Shaping a nanobody against a Pyrobaculum PadR domain

We begin with a nanobody of 114 residues that has no settled place on its target: the modelling cannot position it with confidence. That target is a Pyrobaculum protein annotated as containing a PadR transcription regulator N-terminal domain. Every structure and outcome here is computed, and none is measured.

The target: MGPPPWAFISRRGLREVVLWLLSDRPMNGAEIIRAVEDFTWGFWRPSPGSVYPLLKQLEAEGLVSKRPDGRYELTESGRSAVKLIPWIRGPRLGAPRSIAEIIDELESWAMYITDVAITEPDRIAPYRERIRRIGELLSKI

The starting nanobody: DVQLQESGGGLVQAGGSLRLSCAASGSGSLILLVGWWRQAPGKEREFVARIAIFGLTDLADSVKGRFTISIDSAENTLALQMNRLKPEDTAVYYCFARSRKSYWGQGTQVTVSS

Co-folded model of the target and the binder:
Amino acid sequence: MGPPPWAFISRRGLREVVLWLLSDRPMNGAEIIRAVEDFTWGFWRPSPGSVYPLLKQLEAEGLVSKRPDGRYELTESGRSAVKLIPWIRGPRLGAPRSIAEIIDELESWAMYITDVAITEPDRIAPYRERIRRIGELLSKI
Amino acid sequence: DVQLQESGGGLVQAGGSLRLSCAASGSGSLILLVGWWRQAPGKEREFVARIAIFGLTDLADSVKGRFTISIDSAENTLALQMNRLKPEDTAVYYCFARSRKSYWGQGTQVTVSS
């Protein structure tokens, strides 16, 4: 019995979601944003400011290429990267976390909060002071 | 495709607790949203709780502070812990998961007596 489909829901970042979406079919940034919003019933919608730079980054890394119609598709390296996304390794809840894993998760949450702040600022407004203090704490490292 | 099966429903007195579980089977896919909805007799199905990617959770106002949603890594199941149950919580509870399409369980009955 393999791991359940939701085994890695708490460990996903926008990068992994984009690669996964492109494994199904080529998409441009607008189609990616719509797909994420639709799949989460409007709960999460990444901004163009998060998606388009990520697509450029993935292209620079050789994981995707842009077609003449403006849609991105996975390269051979990109398809290999999708296979290595943690869902194929099973859940890690309760396991000790390395510093590297903690930093990866922190970055993913920071991307998400930034996307929410851009697209749905009223959801973030009550927490701006707490977010600022977190930033101040981390800047002392 | 993903198949979902709920368990843990039953009869409980008001003020009591129940823990629902949802097991998944089938072909792997990236799930972006999982959660619970419920439907009381004669009423529309209503949202109860959800977990989106990154583990972000949300609960309906009517259950905040009483229900907790989580993923149980030891059993690889989605769980709903329901505390301080009230008669108005009586309903069929459905597990759901979203990817490119929606998957629903068949439901489990929760009955809260006075």
């Amino acid at each position: 019995m393999g791991p359940p489909p939701w085994a890695f829901i708490s460990r996903r970042g926008l990068r992994e979601v984009v690669l996964w979406l492109l494994s199904d079919r080529p998409m441009n940034g607008a189609e990616i944003i719509r797909a994420v919003e639709d799949f989460t019933w409007g709960f999460w919608r990444p901004s163009p400011g998060s998606v388009y730079p990520l697509l450029k980054q993935l292209e620079a890394e050789g994981l995707v290429s842009k077609r003449p119609d403006g849609r991105y598709e996975l390269t051979e390296s990109g398809r290999s990267a999708v296979k290595l996304i943690p869902w194929i390794r099973g859940p890690r809840l309760g396991a000790p976390r390395s510093i590297a894993e903690i930093i990866d998760e922190l970055e993913s949450w920071a991307m998400y909060i930034t996307d929410v702040a851009i697209t749905e600022p009223d959801r973030i407004a009550p927490y701006r002071e707490r977010i600022r203090r977190i930033g101040e704490l981390l800047s002392k490292i | 495709d993903v198949q979902l099966q709920e368990s843990g429903g039953g009869l409980v007195q008001a003020g009591g607790s129940l823990r629902l579980s949802c097991a998944a089977s089938g072909s792997g896919s990236l799930i972006l949203l999982v959660g619970w909805w419920r439907q009381a007799p004669g009423k529309e199905r209503e949202f109860v709780a959800r977990i989106a990617i990154f583990g972000l959770t949300d609960l309906a106002d009517s259950v905040k502070g009483r229900f907790t949603i989580s993923i149980d890594s030891a059993e690889n199941t989605l769980a709903l812990q329901m505390n301080r149950l009230k008669p108005e919580d009586t309903a069929v509870y459905y597990c759901f998961a979203r990817s490119r399409k929606s998957y629903w369980g068949q439901g489990t009955q929760v009955t809260v007596s006075s």

Numbering runs sequentially along each chain and follows no antibody scheme. Each trial modifies the current lead, the best design so far, and is compared with it.

Trial 1 is L30D/S102F, and the binder is now predicted to bind less readily. A leucine in its CDR1 becomes an acid, and a serine in its CDR3 becomes an aromatic. Neither version docks convincingly, so we have no contacts to explain the drop, and we keep the starting design.

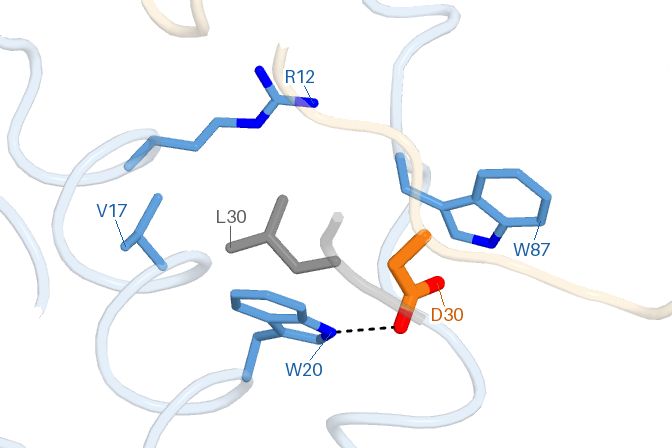
L30D near target Arg12, Val17, Trp20 and Trp87, with the old side chain in gray, the new one in orange and target residues in blue. In every panel, a dashed line is a polar contact in that particular model; the text counts only contacts that most of the models share.

Trial 2, F54N, seems to enhance predicted affinity greatly. A credible complex emerges, with the new Asn54 of CDR2 resting against Trp44 in a target loop. Perhaps the phenyl ring is too bulky here, while a compact, neutral amide fits beside the tryptophan. This becomes the current lead.

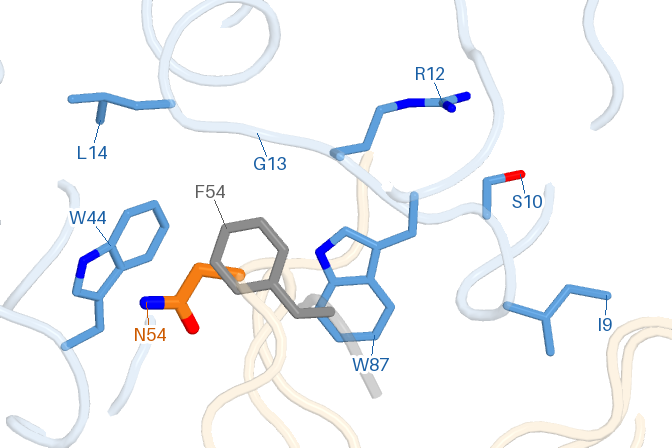
F54N with target Ile9, Arg12, Trp44 and Trp87.

In trial 3, the predicted effect of L33V/R50F is that binding gets weaker. Leu33 of CDR1 lies against the target's Thr40, Trp41 and Phe43, and the shorter valine loses Trp41. In CDR2, position 50 meets target Phe43 as either arginine or phenylalanine. The binder also shifts, bringing its Phe47 onto Phe43 but giving up contacts with target Trp6 and Phe8. We cannot divide the blame, and both substitutions are dropped.

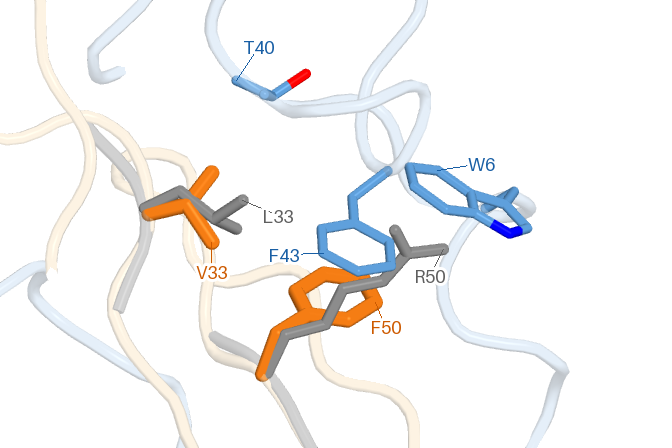
L33V/R50F with target Trp6, Thr40 and Phe43, the old binder laid onto the new pose.

If the binder takes on L30G/R100S, as in trial 4, its engagement will likely be severely impaired. Leu30 sits against the target's Arg12, Val17 and Trp20, whereas glycine only grazes Trp20 and Phe39. Arg100 of CDR3 lies along target Trp20 and Phe39 and forms a salt bridge with Asp24; serine keeps only Phe39. The binder's Arg98 also loses a hydrogen bond to the Phe39 backbone. New packing by binder Ser29 and Leu32 apparently cannot make up for all this, and the lead stands.

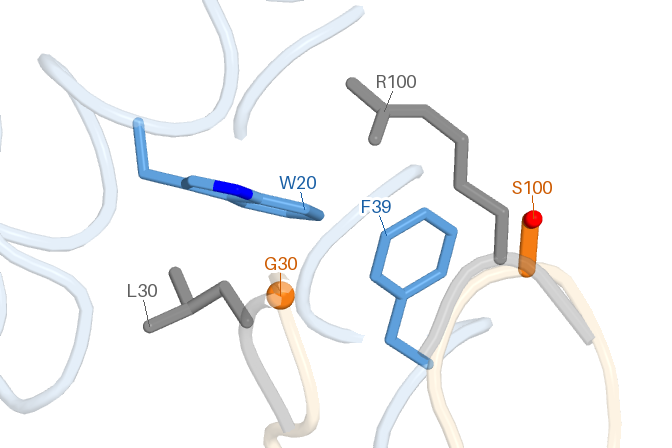
L30G/R100S with target Trp20 and Phe39, the old binder laid onto the new pose.

Trial 5 brings S99Y, which ranks far below the current lead for predicted binding. Ser99 of CDR3 just brushes the target's Trp20 and Phe39. That may look like room to fill, but with tyrosine no reliable complex forms, which suggests that the ring does not fit. We keep serine.

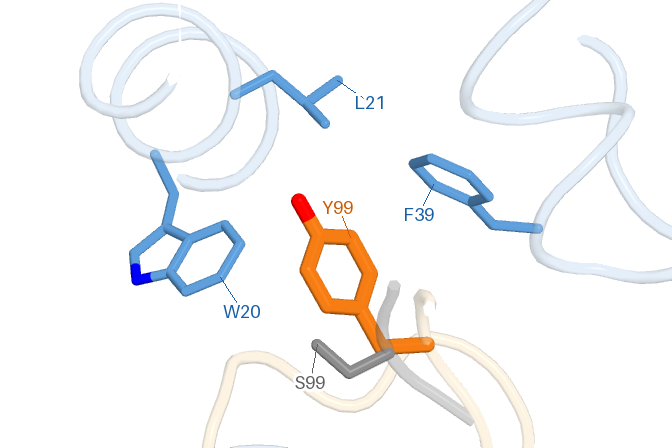
S99Y with target Trp20, Leu21 and Phe39.

With N54D, in trial 6, predicted affinity falls sharply. Asparagine leans on target Trp44, but with aspartate the binder no longer docks with any certainty. The two are nearly the same size, so the likely cause is the added charge or the loss of the amide's hydrogen bond donor. Asn54 stays.

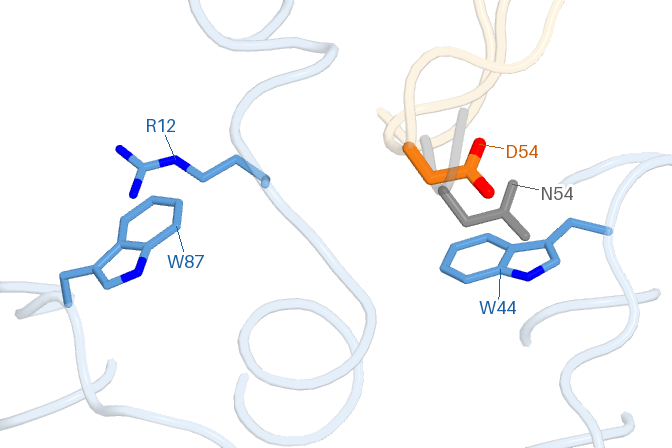
N54D with target Arg12, Trp44 and Trp87.

Trial 7 is S99R, and the binder is expected to bind less readily. Arginine packs on target Trp20, which serine only skims. The binder's Ser29 also gains a hydrogen bond to Trp20, and its Ser102 reaches target Trp41. These gains do not explain the decline, but they warn us that more contact need not mean a better design. The lead is unchanged.

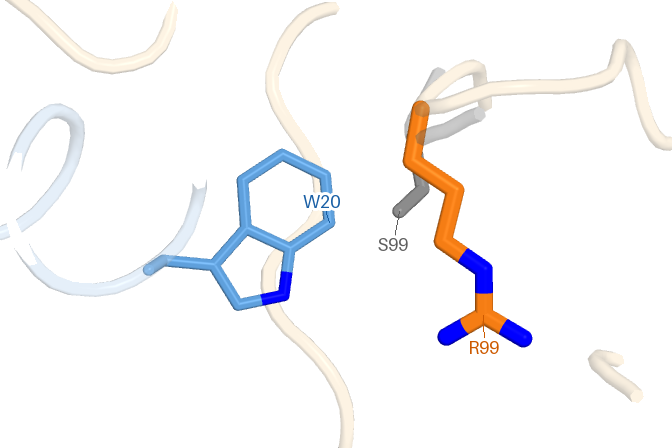
S99R beside target Trp20.

Trial 8, L30V/I53V, seems to diminish modelled affinity. Both side chains shrink, and the binder moves. Val30 keeps the target's Trp20 but loses Arg12 and Val17. In CDR2, Val53 retains isoleucine's contacts with target Arg12, Val17 and Trp44, adding Ile9 and a backbone-to-backbone hydrogen bond with Arg12. The loss at position 30 may outweigh that gain, though the pair cannot prove it. We set this variant aside.

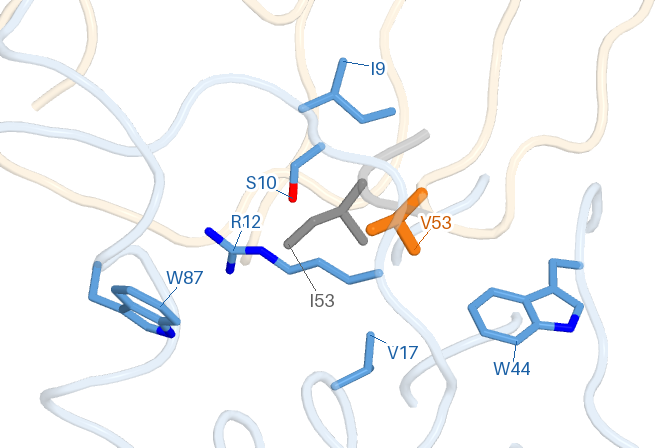
I53V with target Ile9, Arg12, Val17 and Trp44.

In trial 9, the expected effect of S99A is that binding gets weaker. Removing the hydroxyl ends the light touch on target Trp20 and leaves only a faint one on Phe39. Since tyrosine and arginine also fare worse, this CDR3 position appears to want something both small and polar. Serine remains.

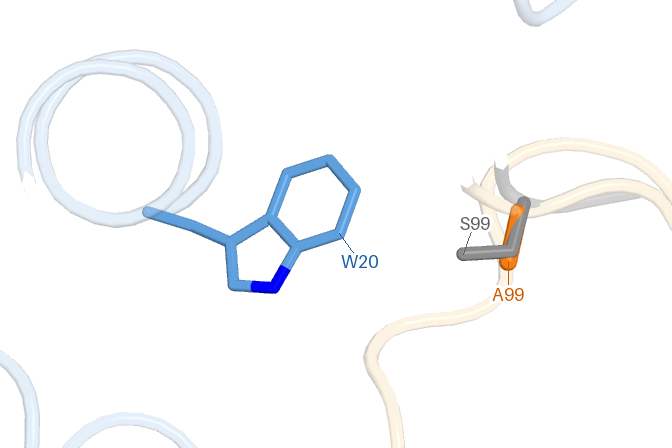
S99A beside target Trp20.

If the binder takes on S29T/I53V, in trial 10, its engagement will likely be enhanced. Ser29 of CDR1 makes a backbone hydrogen bond with target Trp6; threonine trades it for glancing contacts with Trp6, Phe8 and Trp20. Val53 again bonds backbone to backbone with target Arg12 and keeps Trp44, though it leaves Val17, and the binder's Leu78 leaves target Phe8. The backbone pairing may help now that Leu30 is intact, but neither substitution is tested alone. Both join the current lead.

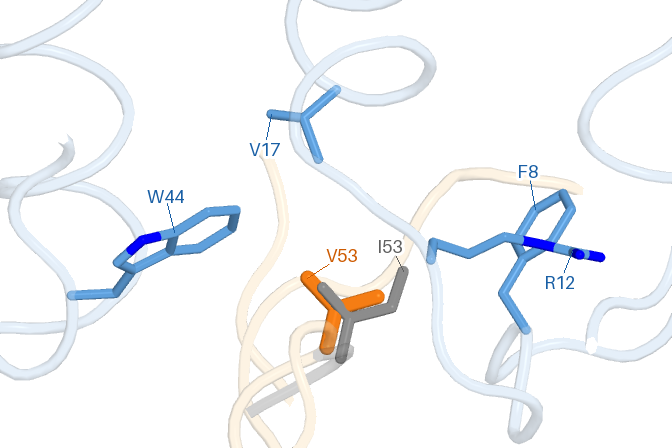
I53V with target Phe8, Arg12, Val17 and Trp44, the old binder laid onto the new pose.

Trial 11 brings R98N, which ranks above the current lead for predicted binding. Arg98 of CDR3 hydrogen bonds to the backbone of target Asp38 and Phe39, and packs on Phe39 and Trp41. Asparagine keeps just the Phe39 bond and the Trp41 contact. Meanwhile, binder Ile51 and Ile71 reach target Leu93, and binder Ser73 reaches Arg92. The shorter side chain may let the nanobody settle against this further loop. We carry R98N forward.

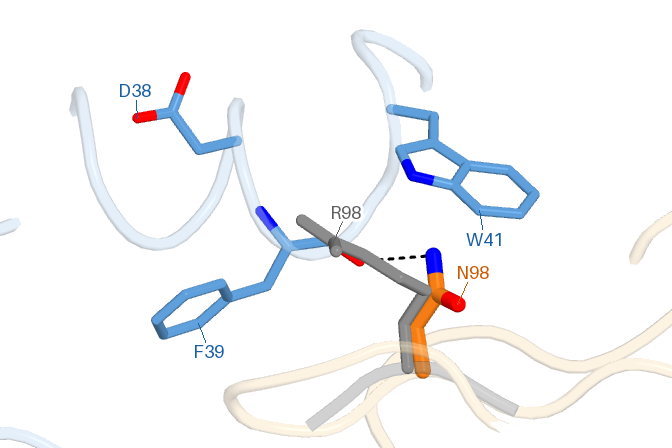
R98N with target Asp38, Phe39 and Trp41.

With L33M, in trial 12, affinity is expected to decrease. Methionine meets the same target residues as leucine: Thr40, Trp41 and Phe43. Elsewhere, binder Leu4 gains target Trp6, while binder Ile51 loses target Leu93. The local contacts offer little explanation, although leucine's shape may fit this aromatic patch better than a flexible chain does. Leu33 stays.

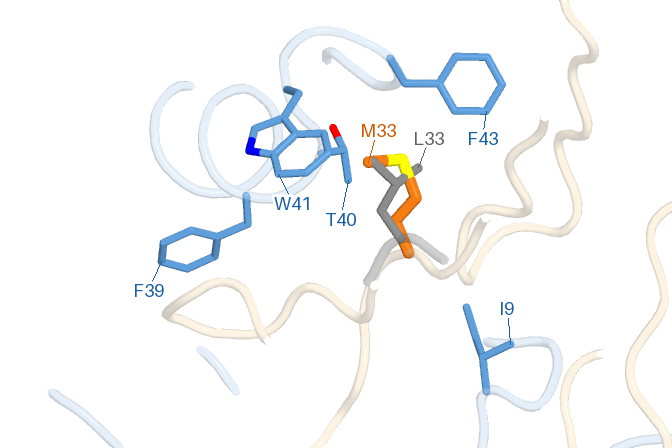
L33M with target Thr40, Trp41 and Phe43.

Trial 13 is N54Y/R100Q, and the binder is predicted to bind far less readily. The model can no longer place it reliably. Tyrosine returns a ring to the site beside target Trp44, echoing the original phenylalanine. Glutamine lacks the charge for Arg100's salt bridge with target Asp24, and replaces a residue that also hydrogen bonds to the Trp20 backbone. Either change could be responsible, and we keep neither.

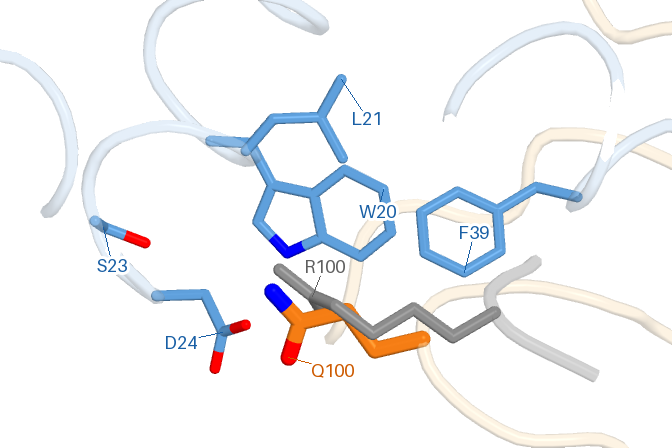
R100Q with target Trp20, Asp24 and Phe39.

Trial 14, L30I, seems to leave predicted affinity about where it is. Leucine touches the target's Val17 and Trp20; isoleucine keeps Trp20 and exchanges Val17 for Ile85. Aspartate, glycine and valine here all belong to poorer designs, albeit with second substitutions, so hydrophobic bulk may matter more than exact branching. With no clear gain, the lead keeps leucine.

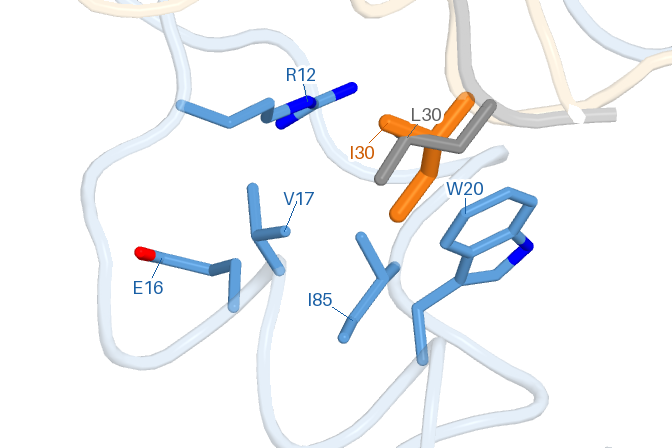
L30I with target Val17, Trp20 and Ile85.

In trial 15, the predicted effect of R100S alone is that binding gets weaker. Serine still touches target Phe39, but the Asp24 salt bridge goes, along with the packing and backbone hydrogen bond at Trp20. Contacts with target Arg92 and Leu93 also vanish, while binder Val34 picks up target Ile9. Arginine's reach and charge both appear useful, and we retain it.

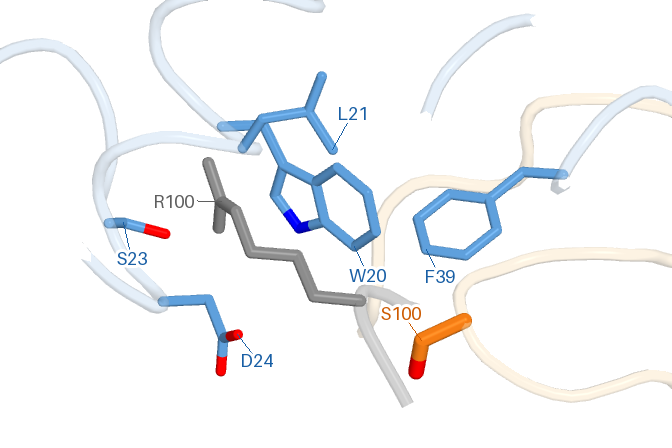
R100S with target Trp20, Asp24 and Phe39.

If the binder takes on N98I, as in trial 16, its engagement will likely be badly impaired. No trustworthy complex remains. Arginine and asparagine can both donate a hydrogen bond to the backbone of target Phe39, and isoleucine's side chain cannot, which plausibly explains the loss. Asn98 stays.

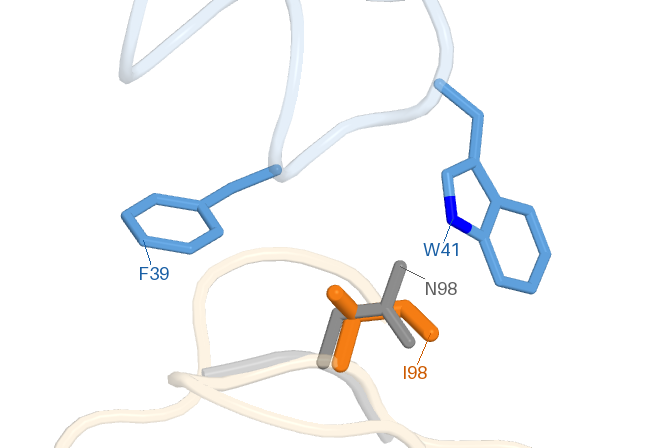
N98I with target Phe39 and Trp41.

The best design overall is therefore the one from trial 11, carrying S29T/I53V/F54N/R98N. It has a confidently modelled interface and ranks far above the start for predicted binding.

Its sequence: DVQLQESGGGLVQAGGSLRLSCAASGSGTLILLVGWWRQAPGKEREFVARIAVNGLTDLADSVKGRFTISIDSAENTLALQMNRLKPEDTAVYYCFANSRKSYWGQGTQVTVSS

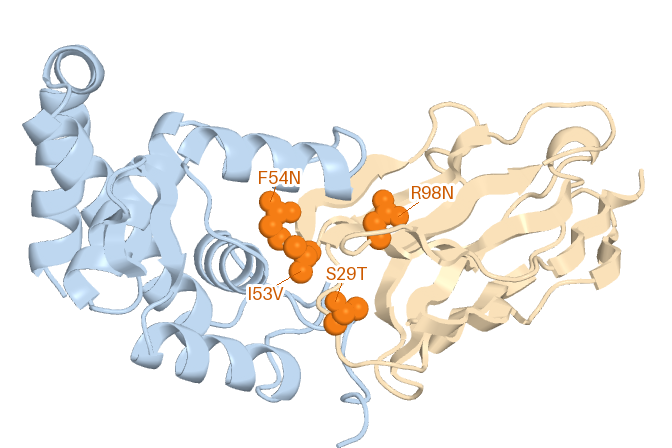
The whole final complex, with the target in pale blue, the binder in pale orange and the side chains that differ from the start as orange spheres.

So what does this target want? The predictions favor hydrophobic cover for its aromatic surface. Binder position 30 suits leucine or isoleucine against the target's helical Trp20, with binder Leu32 alongside, and position 33 suits leucine against target Thr40, Trp41 and Phe43. CDR2 covers the target's Phe43 and Trp44, while framework residues extend the interface to its Phe8, Ile9, Arg92 and Leu93.

The predictions also favor precise polar residues in the binder: a neutral amide at 54 beside target Trp44, a short hydrogen bond donor at 98 for the target's Phe39 backbone, serine at 99, and arginine at 100 for target Asp24. Valine at 53, pairing with the target's Arg12 backbone, is favored together with threonine at 29. They argue against a ring or an acid at 54, a hydrophobic replacement at 98, enlarging position 99 or removing its hydroxyl, and shortening position 100. Trimming the leucines at 30 and 33 also looks unwise, although that evidence comes only from paired substitutions.